# Nanobody variants against a bacterial glutaredoxin

The target is glutaredoxin from Pseudomonadota.

Target sequence: MSNIIIYTSTFCPYCTMAKRLLDKKGAVYSEINVDAEPGLRQEMVLKTKRRTVPQIYIGDFHVGGFDDLYALEQQSRLDPLLTS

Starting nanobody sequence: EVQLVESGGGLVQPGGSLTLSCAASGFIFSFALMAWYRQAPGKKRELVAYIDFFRTTWYMDSVKGRFTISRDNAKNSVYLQMNSLRAEDTAVYYCAKIADGADIEDPDEIKYWGQGTLVTVSS

Predicted complex (target, then binder):
Amino acid sequence: MSNIIIYTSTFCPYCTMAKRLLDKKGAVYSEINVDAEPGLRQEMVLKTKRRTVPQIYIGDFHVGGFDDLYALEQQSRLDPLLTS
Amino acid sequence: EVQLVESGGGLVQPGGSLTLSCAASGFIFSFALMAWYRQAPGKKRELVAYIDFFRTTWYMDSVKGRFTISRDNAKNSVYLQMNSLRAEDTAVYYCAKIADGADIEDPDEIKYWGQGTLVTVSS
């Protein structure tokens, strides 16, 4: 069982690309828009040690941003993570 | 080395059309998020349109229906077809490659620009 979280911001094309890749895989994910409330970006930074969006978790595994997610797909490693 | 070279700017009358081209090199073009920005005299550079890896497009409100962004991955090129041009479209137009993590609405976060091509719409 894979609990997927993606941190996003308003008007973020790479966030859209990440979500579209997950959608094409049939993944179900929770979105946290860091612009939705004050302090959400700081909470993301504390958890991820990253200031940029998107940031993706699959379970406890911090994937990183869109480039990192797509690298897993290119290596045929994304599908196993989504189904574990 | 990333290189972006714009062409196609010029002087045109209101209601006219122009096609801008941007030839790209130094990166894997087919995976890139590409955008056009413009900067009018005395104004901040603003996002006009983008086209992503999946060919999803976005346009600023004032150009919707008049401008069309497209890409030719075989030629490593991105284009901006500008129709029904208006005086307020007068600006230097810049091609950009947007890195993962950059805020596309903040030009100060964009590292890869072309030299720009001037579009003047005047009667």
């Amino acid at each position: 069982m894979s609990n997927i979280i993606i941190y996003t911001s308003t008007f973020c094309p790479y966030c859209t690309m990440a979500k579209r890749l997950l959608d094409k895989k049939g993944a179900v994910y929770s979105e946290i828009n860091v612009d939705a409330e004050p302090g959400l970006r700081q909470e993301m930074v504390l958890k991820t040690k990253r200031r940029t969006v998107p940031q993706i978790y699959i379970g406890d595994f911090h994937v990183g941003g869109f480039d990192d997610l797509y690298a897993l797909e290119q290596q045929s490693r994304l599908d196993p993570l989504l189904t574990s | 080395e990333v290189q972006l070279v714009e062409s196609g700017g010029g002087l045109v009358q209101p209601g006219g059309s122009l096609t801008l081209s941007c030839a790209a090199s130094g990166f894997i073009f087919s995976f890139a998020l590409m955008a056009w920005y413009r900067q009018a005299p005395g104004k901040k550079r603003e996002l006009v349109a983008y086209i992503d890896f999946f060919r999803t497009t976005w346009y600023m409100d004032s150009v919707k229906g008049r401008f069309t962004i497209s890409r030719d991955n075989a030629k490593n090129s991105v284009y901006l077809q500008m129709n029904s041009l208006r005086a307020e479209d007068t600006a230097v137009y810049y091609c950009a490659k947007i890195a993962d993590g950059a805020d596309i609405e903040d030009p100060d976060e964009i590292k890869y620009w072309g030299q720009g091509t001037l579009v003047t719409v005047s009667s």

All effects on binding described here, like the structures behind them, are computed by a prediction model and have not been measured at the bench.

## Variant 1: D100E

The nanobody's Asp100 (numbered sequentially along the chain), in CDR3, is lengthened to glutamate. The aspartate lies against target Tyr14, Phe66 and Asp67 and hydrogen bonds to the backbone of the latter two, despite sharing Asp67's negative charge.

This variant is predicted to bind better than the starting design and becomes the reference, the design on which further mutations are made and judged. Glu100 keeps those interactions and also reaches target Pro54 and Gly65. Target Phe66 and Asp67 begin a helix, where free backbone NH groups typically welcome a carboxylate, and the extra methylene may help the acid settle there.

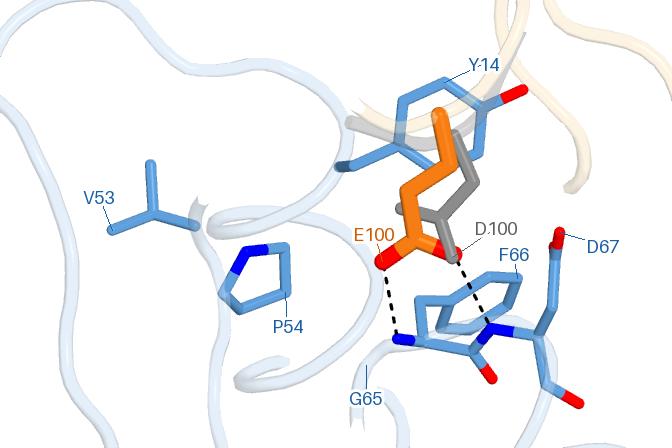
D100E beside target Tyr14, Pro54, Gly65, Phe66 and Asp67, with the old side chain in gray, the new one in orange and target residues in blue. The close-ups each come from a single predicted structure, whose polar contacts are dashed; only those that persist from model to model count as bonds in the text.

## Variant 2: E100I

Isoleucine replaces the nanobody's Glu100, which touches target Tyr14, Pro54 and Gly65 and hydrogen bonds to the backbone of Phe66 and Asp67.

Predicted affinity decreases sharply, and the reference keeps its glutamate. The model cannot place this nanobody reliably, so there are no new contacts to examine. A branched hydrocarbon side chain accepts no hydrogen bonds, which plausibly costs the loop an anchor.

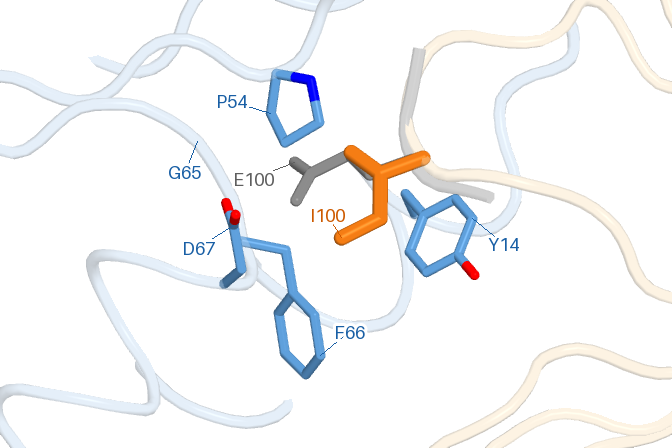
E100I with target Tyr14, Pro54, Gly65, Phe66 and Asp67.

## Variant 3: D52I

In CDR2, Asp52 rests against target Met17. The mutation exchanges this small acid for a hydrophobic isoleucine.

The variant is predicted to bind worse and is set aside. Ile52 touches target Thr16 as well as Met17, and the backbone of nanobody Glu100 gains a hydrogen bond to target Tyr14. However, nanobody Phe53 and Phe54 lose their respective contacts with target Tyr70 and Met17, suggesting that the added bulk displaces its CDR2 neighbors.

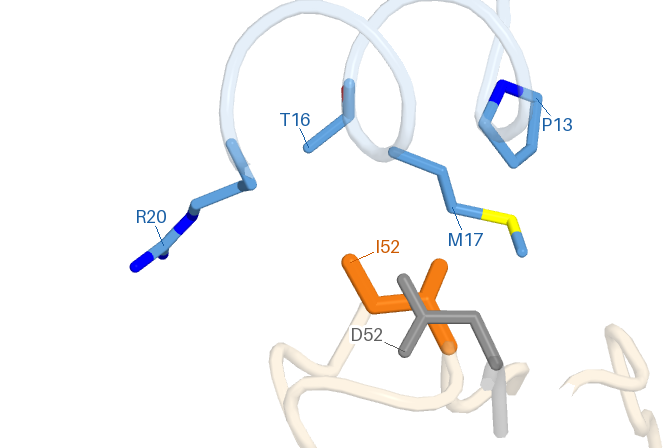
D52I near target Pro13, Thr16, Met17 and Arg20.

## Variant 4: F31D

Phe31 of CDR1, whose ring meets target Phe66, Asp67 and Tyr70 in the reference, is changed to aspartate.

Predicted affinity increases, and F31D joins D100E in the reference. Asp31 only grazes target Tyr70 and Gln74, so direct contacts do not explain the gain. One possibility is that a small, readily hydrated residue is easier to accommodate here than a large ring.

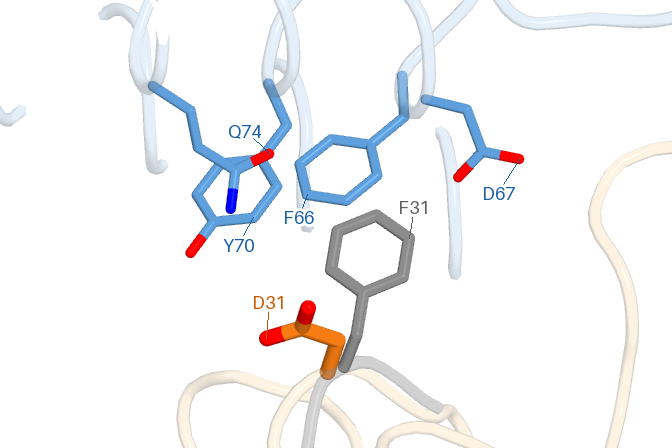
F31D with target Phe66, Asp67, Tyr70 and Gln74.

## Variant 5: Y50V

Valine takes the place of Tyr50, a CDR2 residue that sits against target Phe11 and Pro13.

The mutation is expected to hurt binding badly and is not kept. Val50 makes only a glancing contact with target Pro13. New contacts from nanobody Leu33 to target Met17 and from nanobody Phe53 to target Phe66 do not compensate. Aromatic rings pack well against both phenylalanine and proline, and valine is probably too short to cover this pair.

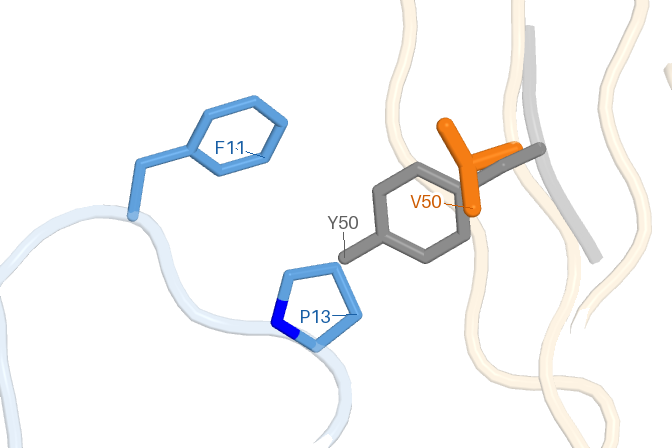
Y50V beside target Phe11 and Pro13.

## Variant 6: F54L

Phe54 in CDR2 lies along a target helix, touching Met17, Arg20, Leu21 and Lys24. Here it becomes leucine, which is hydrophobic but not aromatic.

By the model, this variant is far less likely to bind, so Phe54 stays. Leu54 retains only target Arg20, although nanobody Phe53 picks up target Phe66. A broad, flat ring seems to span the long side chains of this helix in a way that leucine cannot.

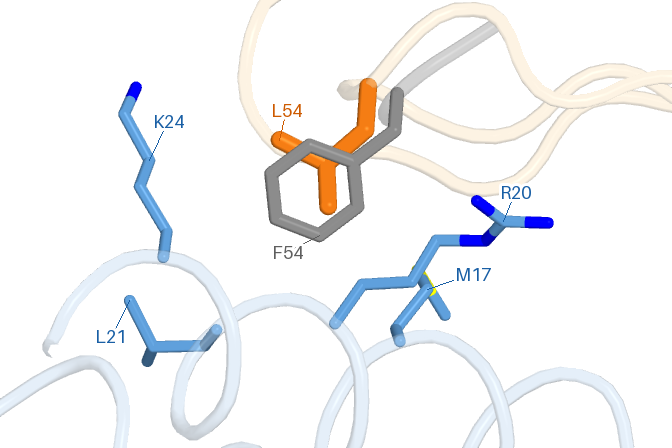
F54L with target Met17, Arg20, Leu21 and Lys24.

## Variant 7: Y50M

The nanobody's Tyr50, the partner of target Phe11 and Pro13, is mutated to a long, flexible methionine.

Predicted affinity decreases, leaving the reference unchanged. Met50 still reaches both target residues, which may be why it costs less than valine. The remaining loss suggests that a rigid aromatic face fits this surface better than a flexible chain with the same partners.

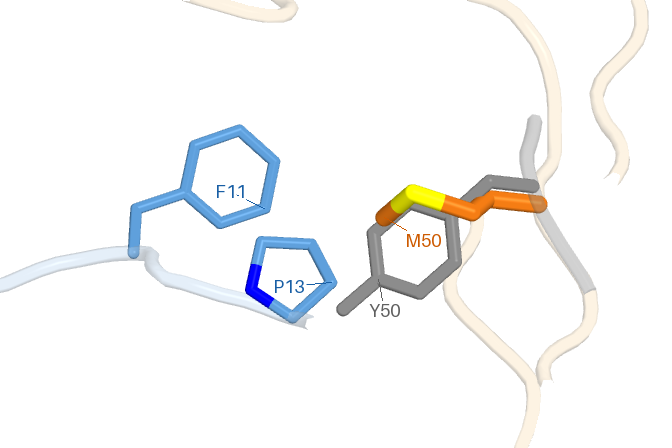
Y50M next to target Phe11 and Pro13.

## Variant 8: E100R

Arginine reverses the charge at nanobody position 100. In the reference, the glutamate contacts target Tyr14, Gly65, Phe66 and the similarly charged Asp67, with hydrogen bonds to the backbone of the last two.

The variant is predicted to bind far worse and is dropped. No dependable binding arrangement emerges. Although arginine could in principle pair with target Asp67, it is bulky and donates hydrogen bonds, and both traits are probably ill suited to the start of this helix.

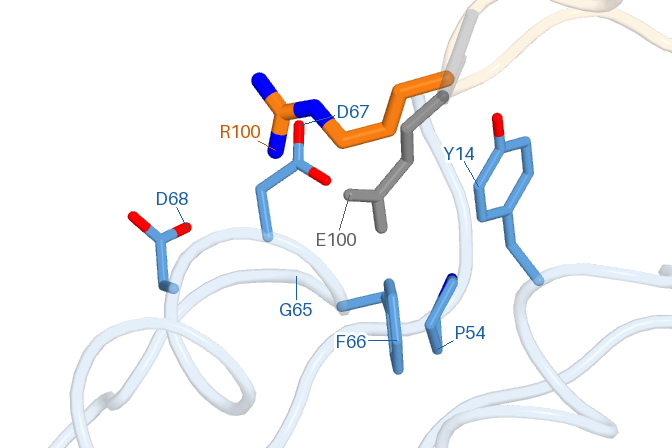
E100R among target Tyr14, Gly65, Phe66, Asp67 and Asp68.

## Variant 9: E100Y

Tyrosine is substituted for nanobody Glu100, putting a ring where the acid meets target Tyr14 and Gly65 and bonds to the backbone of Phe66 and Asp67.

A large decrease in predicted affinity follows, and Glu100 is retained. Tyr100 lies against target Tyr14, Phe66 and Asp67 but makes neither hydrogen bond. In CDR2, Phe53 gains target Phe66 while Phe54 loses target Leu21. Packing alone apparently cannot replace the polar interactions at position 100.

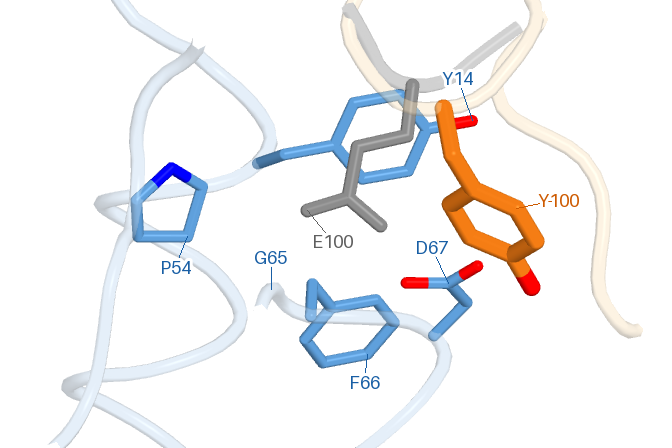
E100Y shown with target Tyr14, Gly65, Phe66 and Asp67.

## Variant 10: Y50A

Alanine trims nanobody Tyr50 to a methyl group, removing the ring that covers target Phe11 and Pro13.

This variant is much less likely to bind, by the model, and the reference stands. Ala50 has no consistent contact with the target, though nanobody Trp58 now touches target Pro13. Together with valine and methionine, alanine suggests that this position needs enough reach to meet both target residues.

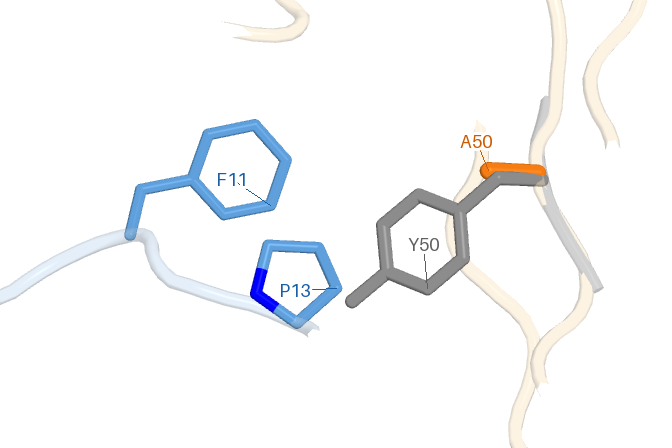
Y50A with target Phe11 and Pro13.

## Variant 11: D52L

Asp52, the CDR2 residue next to target Met17, becomes leucine, which is similarly branched but nonpolar.

The change is expected to hurt binding greatly and is not carried forward. Leu52 contacts target Pro13, Thr16 and Met17. Nanobody Asp31 also gains a hydrogen bond to target Tyr70, and nanobody Phe53 reaches target Phe66. These additions do not account for the loss. Since isoleucine is also disfavored, the small polar aspartate may help maintain the shape of CDR2.

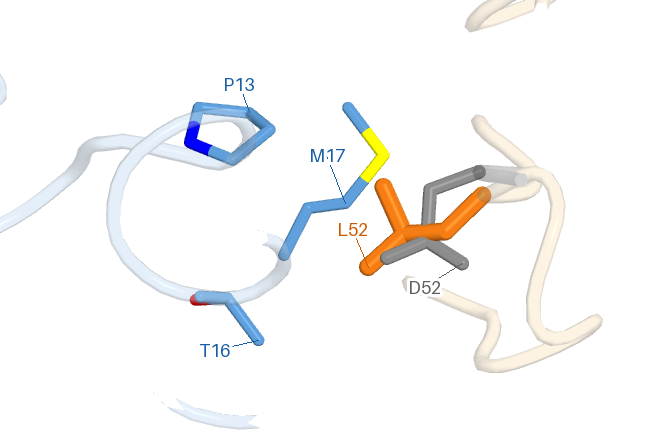
D52L beside target Pro13, Thr16 and Met17.

## Variant 12: L33G

Leu33 of CDR1 nestles against target Pro13 and Tyr14. Mutation to glycine removes its side chain altogether.

Predicted affinity falls steeply, so the leucine remains. The model finds no convincing placement for the variant. Glycine probably leaves a gap in the hydrophobic contact and may also make the nanobody backbone more flexible.

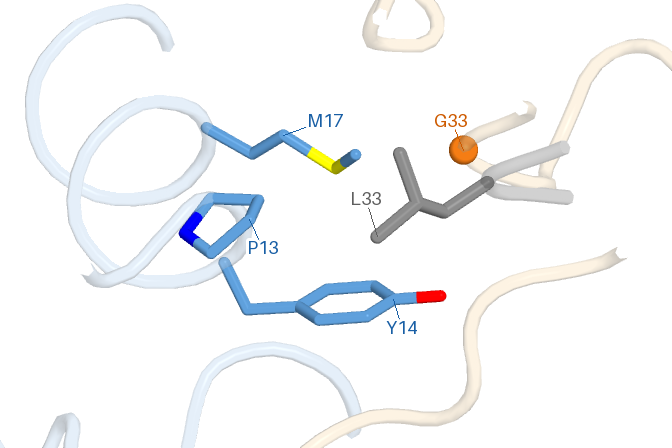
L33G near target Pro13, Tyr14 and Met17.

## Variant 13: E100Q

Glutamine, neutral and of nearly the same shape, replaces nanobody Glu100 at its site against target Tyr14, Gly65, Phe66 and Asp67.

The variant is predicted to bind worse and is not adopted. Gln100 preserves both hydrogen bonds to the target backbone but no longer packs against Asp67, while nanobody Phe54 trades target Lys24 for Phe66. The preserved bonds may explain why the loss is milder than with isoleucine, arginine or tyrosine. A negative charge at the helix start seems worth more than any repulsion from target Asp67.

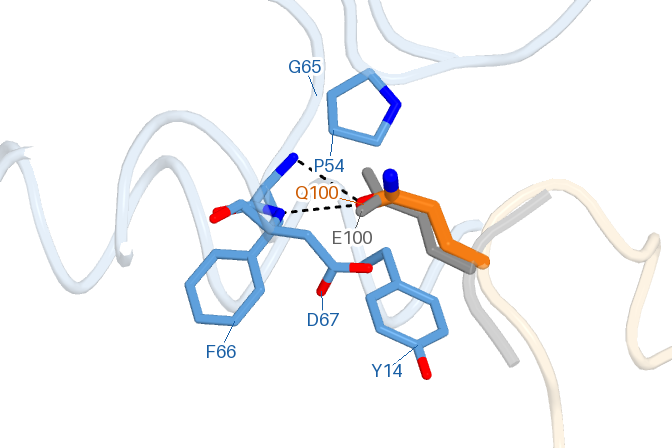
E100Q with target Tyr14, Gly65, Phe66 and Asp67.

## Variant 14: F54N

A small, polar asparagine is introduced in place of nanobody Phe54, which spans target Met17, Arg20, Leu21 and Lys24.

The model rates binding as less likely, and the reference keeps the ring. Asn54 merely brushes target Arg20, while nanobody Phe53 gains target Phe66. Lost coverage of the helix is the likely cost, although the contacts do not show why asparagine fares better than leucine.

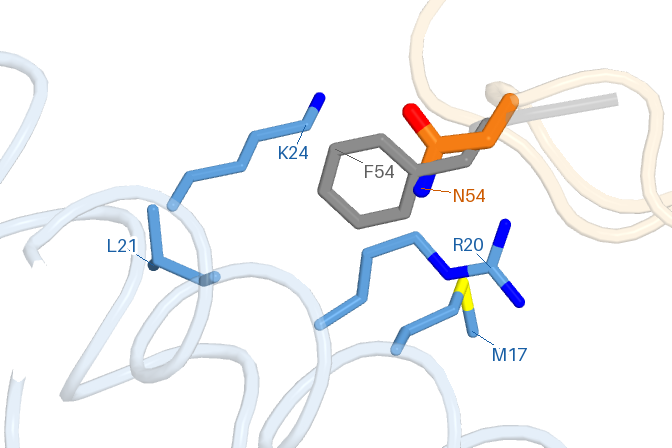
F54N alongside target Met17, Arg20, Leu21 and Lys24.

## Variant 15: W58N

Trp58 in CDR2 leans on Phe11, which lies in a target loop. This variant carries asparagine instead.

It is predicted to bind much worse, so Trp58 is kept. Asn58 scarcely reaches target Phe11, and a new hydrogen bond between nanobody Asp31 and target Tyr70 does not make up the difference. The large indole presumably shields the target's ring from water far better than a small amide can.

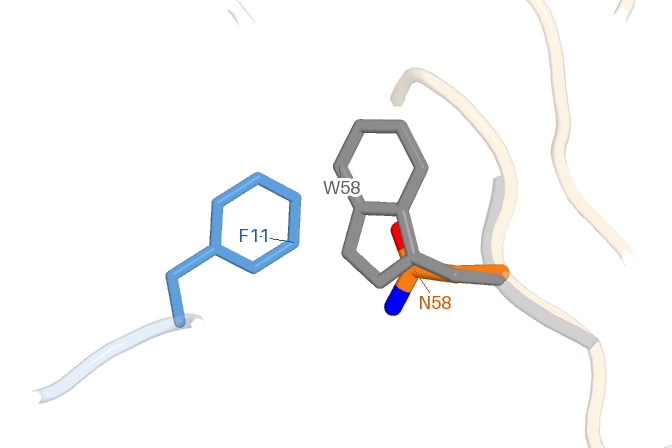
W58N beside target Phe11.

## Variant 16: F54Q

Nanobody Phe54 is changed to glutamine, presenting a longer amide than asparagine to the ring's target partners, Met17, Arg20, Leu21 and Lys24.

The mutation is expected to hurt binding and is left out of the reference. Gln54 only skims target Arg20 and Lys24, while nanobody Phe53 and Thr56 add packing against target Phe66 and Arg20, respectively. Extra length does not appear to restore the surface that the ring provides.

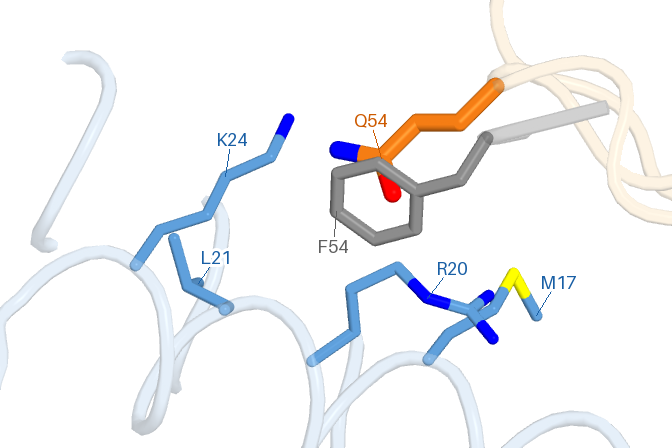
F54Q with target Met17, Arg20, Leu21 and Lys24.

## Variant 17: I98M

Ile98 in CDR3 hydrogen bonds to target Tyr14 through its own backbone. Its branched side chain is exchanged for the unbranched one of methionine.

Predicted affinity decreases greatly, and isoleucine stays. Met98 makes the same hydrogen bond, so the contacts offer no explanation. Isoleucine may act within the nanobody, where branching close to the backbone could hold CDR3 in a suitable shape.

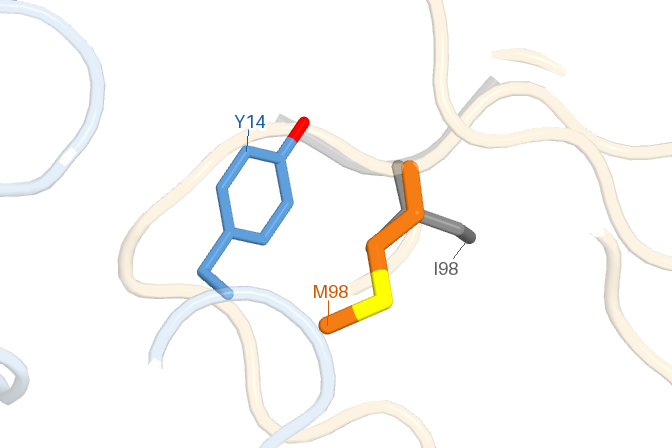
I98M next to target Tyr14.

## Variant 18: F54I

Isoleucine replaces the nanobody's Phe54 at its contact with target Met17, Arg20, Leu21 and Lys24.

By the model, the variant is much less likely to bind, and it is discarded. Ile54 holds on to target Arg20 alone, although nanobody Phe53 gains target Phe66 and nanobody Thr56 packs against target Arg20. Both branched hydrocarbons fare worse than the amides, which suggests that the ring's shape matters more here than hydrophobicity alone.

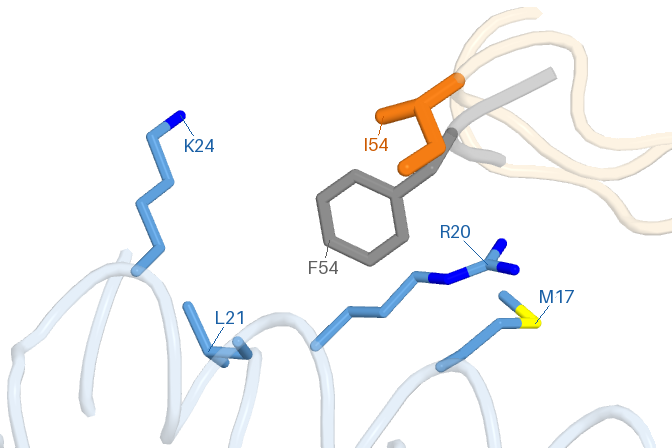
F54I near target Met17, Arg20, Leu21 and Lys24.

## Variant 19: F53I

Phe53 of CDR2, whose only target partner in the reference is Tyr70, is mutated to isoleucine.

The variant is predicted to bind better and becomes the reference. Ile53 keeps target Tyr70 and adds Met17 and Phe66. Nanobody Leu33 also gains target Met17, while nanobody Phe54 gives up target Leu21 and Lys24 for Phe66. The compact side chain probably fits between the two target helices better than the ring does, letting its neighbors settle around it.

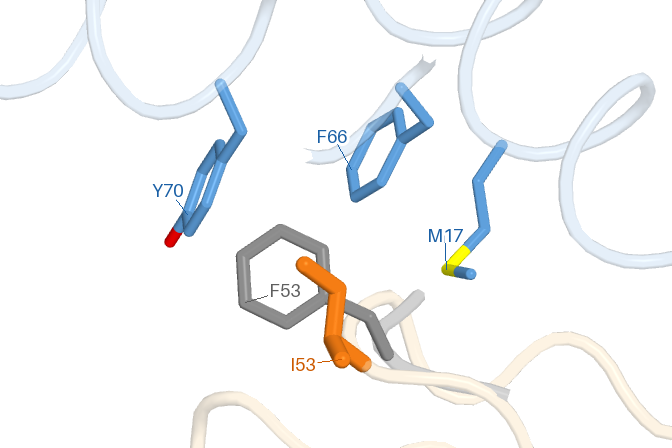
F53I with target Met17, Phe66 and Tyr70.

## The design combining F31D, F53I and D100E

The best design of the series carries these three mutations. It is predicted to bind far better than the starting nanobody, and its interface is modelled with confidence.

Final nanobody sequence: EVQLVESGGGLVQPGGSLTLSCAASGFIFSDALMAWYRQAPGKKRELVAYIDIFRTTWYMDSVKGRFTISRDNAKNSVYLQMNSLRAEDTAVYYCAKIAEGADIEDPDEIKYWGQGTLVTVSS

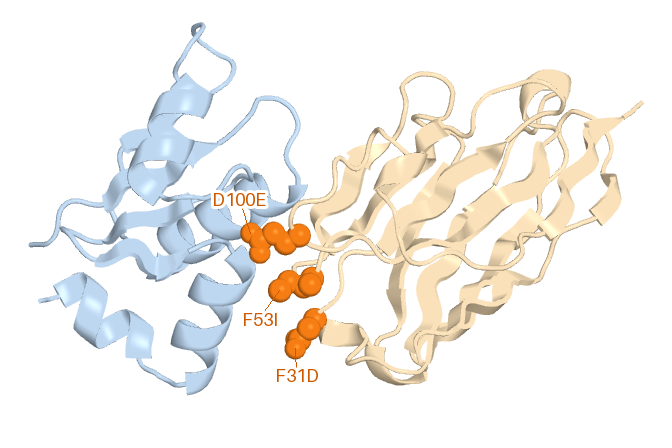
The whole final complex, with the target in pale blue, the nanobody in pale orange and the side chains changed by F31D, F53I and D100E as orange spheres.

## What this glutaredoxin wants from a binder

The predictions favor a carboxylate against the backbone of target Phe66 and Asp67. Glutamate at nanobody position 100 serves best, ahead of the shorter aspartate and the neutral glutamine. Isoleucine, tyrosine and arginine are strongly disfavored there.

Around target Phe11, Pro13 and Tyr14, the model prefers broad hydrophobic coverage, supplied by the nanobody's aromatic Tyr50 and Trp58 and by its Leu33. Small residues at these positions sharply reduce predicted affinity. Nanobody Leu47, Ile104 and Glu105 also touch target Phe11, but no variant tests them.

Toward target Met17, Arg20, Phe66 and Tyr70, the favored nanobody pairing is a compact isoleucine at position 53 and an aromatic phenylalanine at 54, where branched aliphatic residues are especially costly.

Finally, the predictions favor aspartate at nanobody positions 31 and 52 and isoleucine at 98, for reasons the contacts leave open. They argue against adding hydrophobic bulk merely to touch more of the target, since at both 31 and 52 the small acid makes less contact yet is predicted to bind better.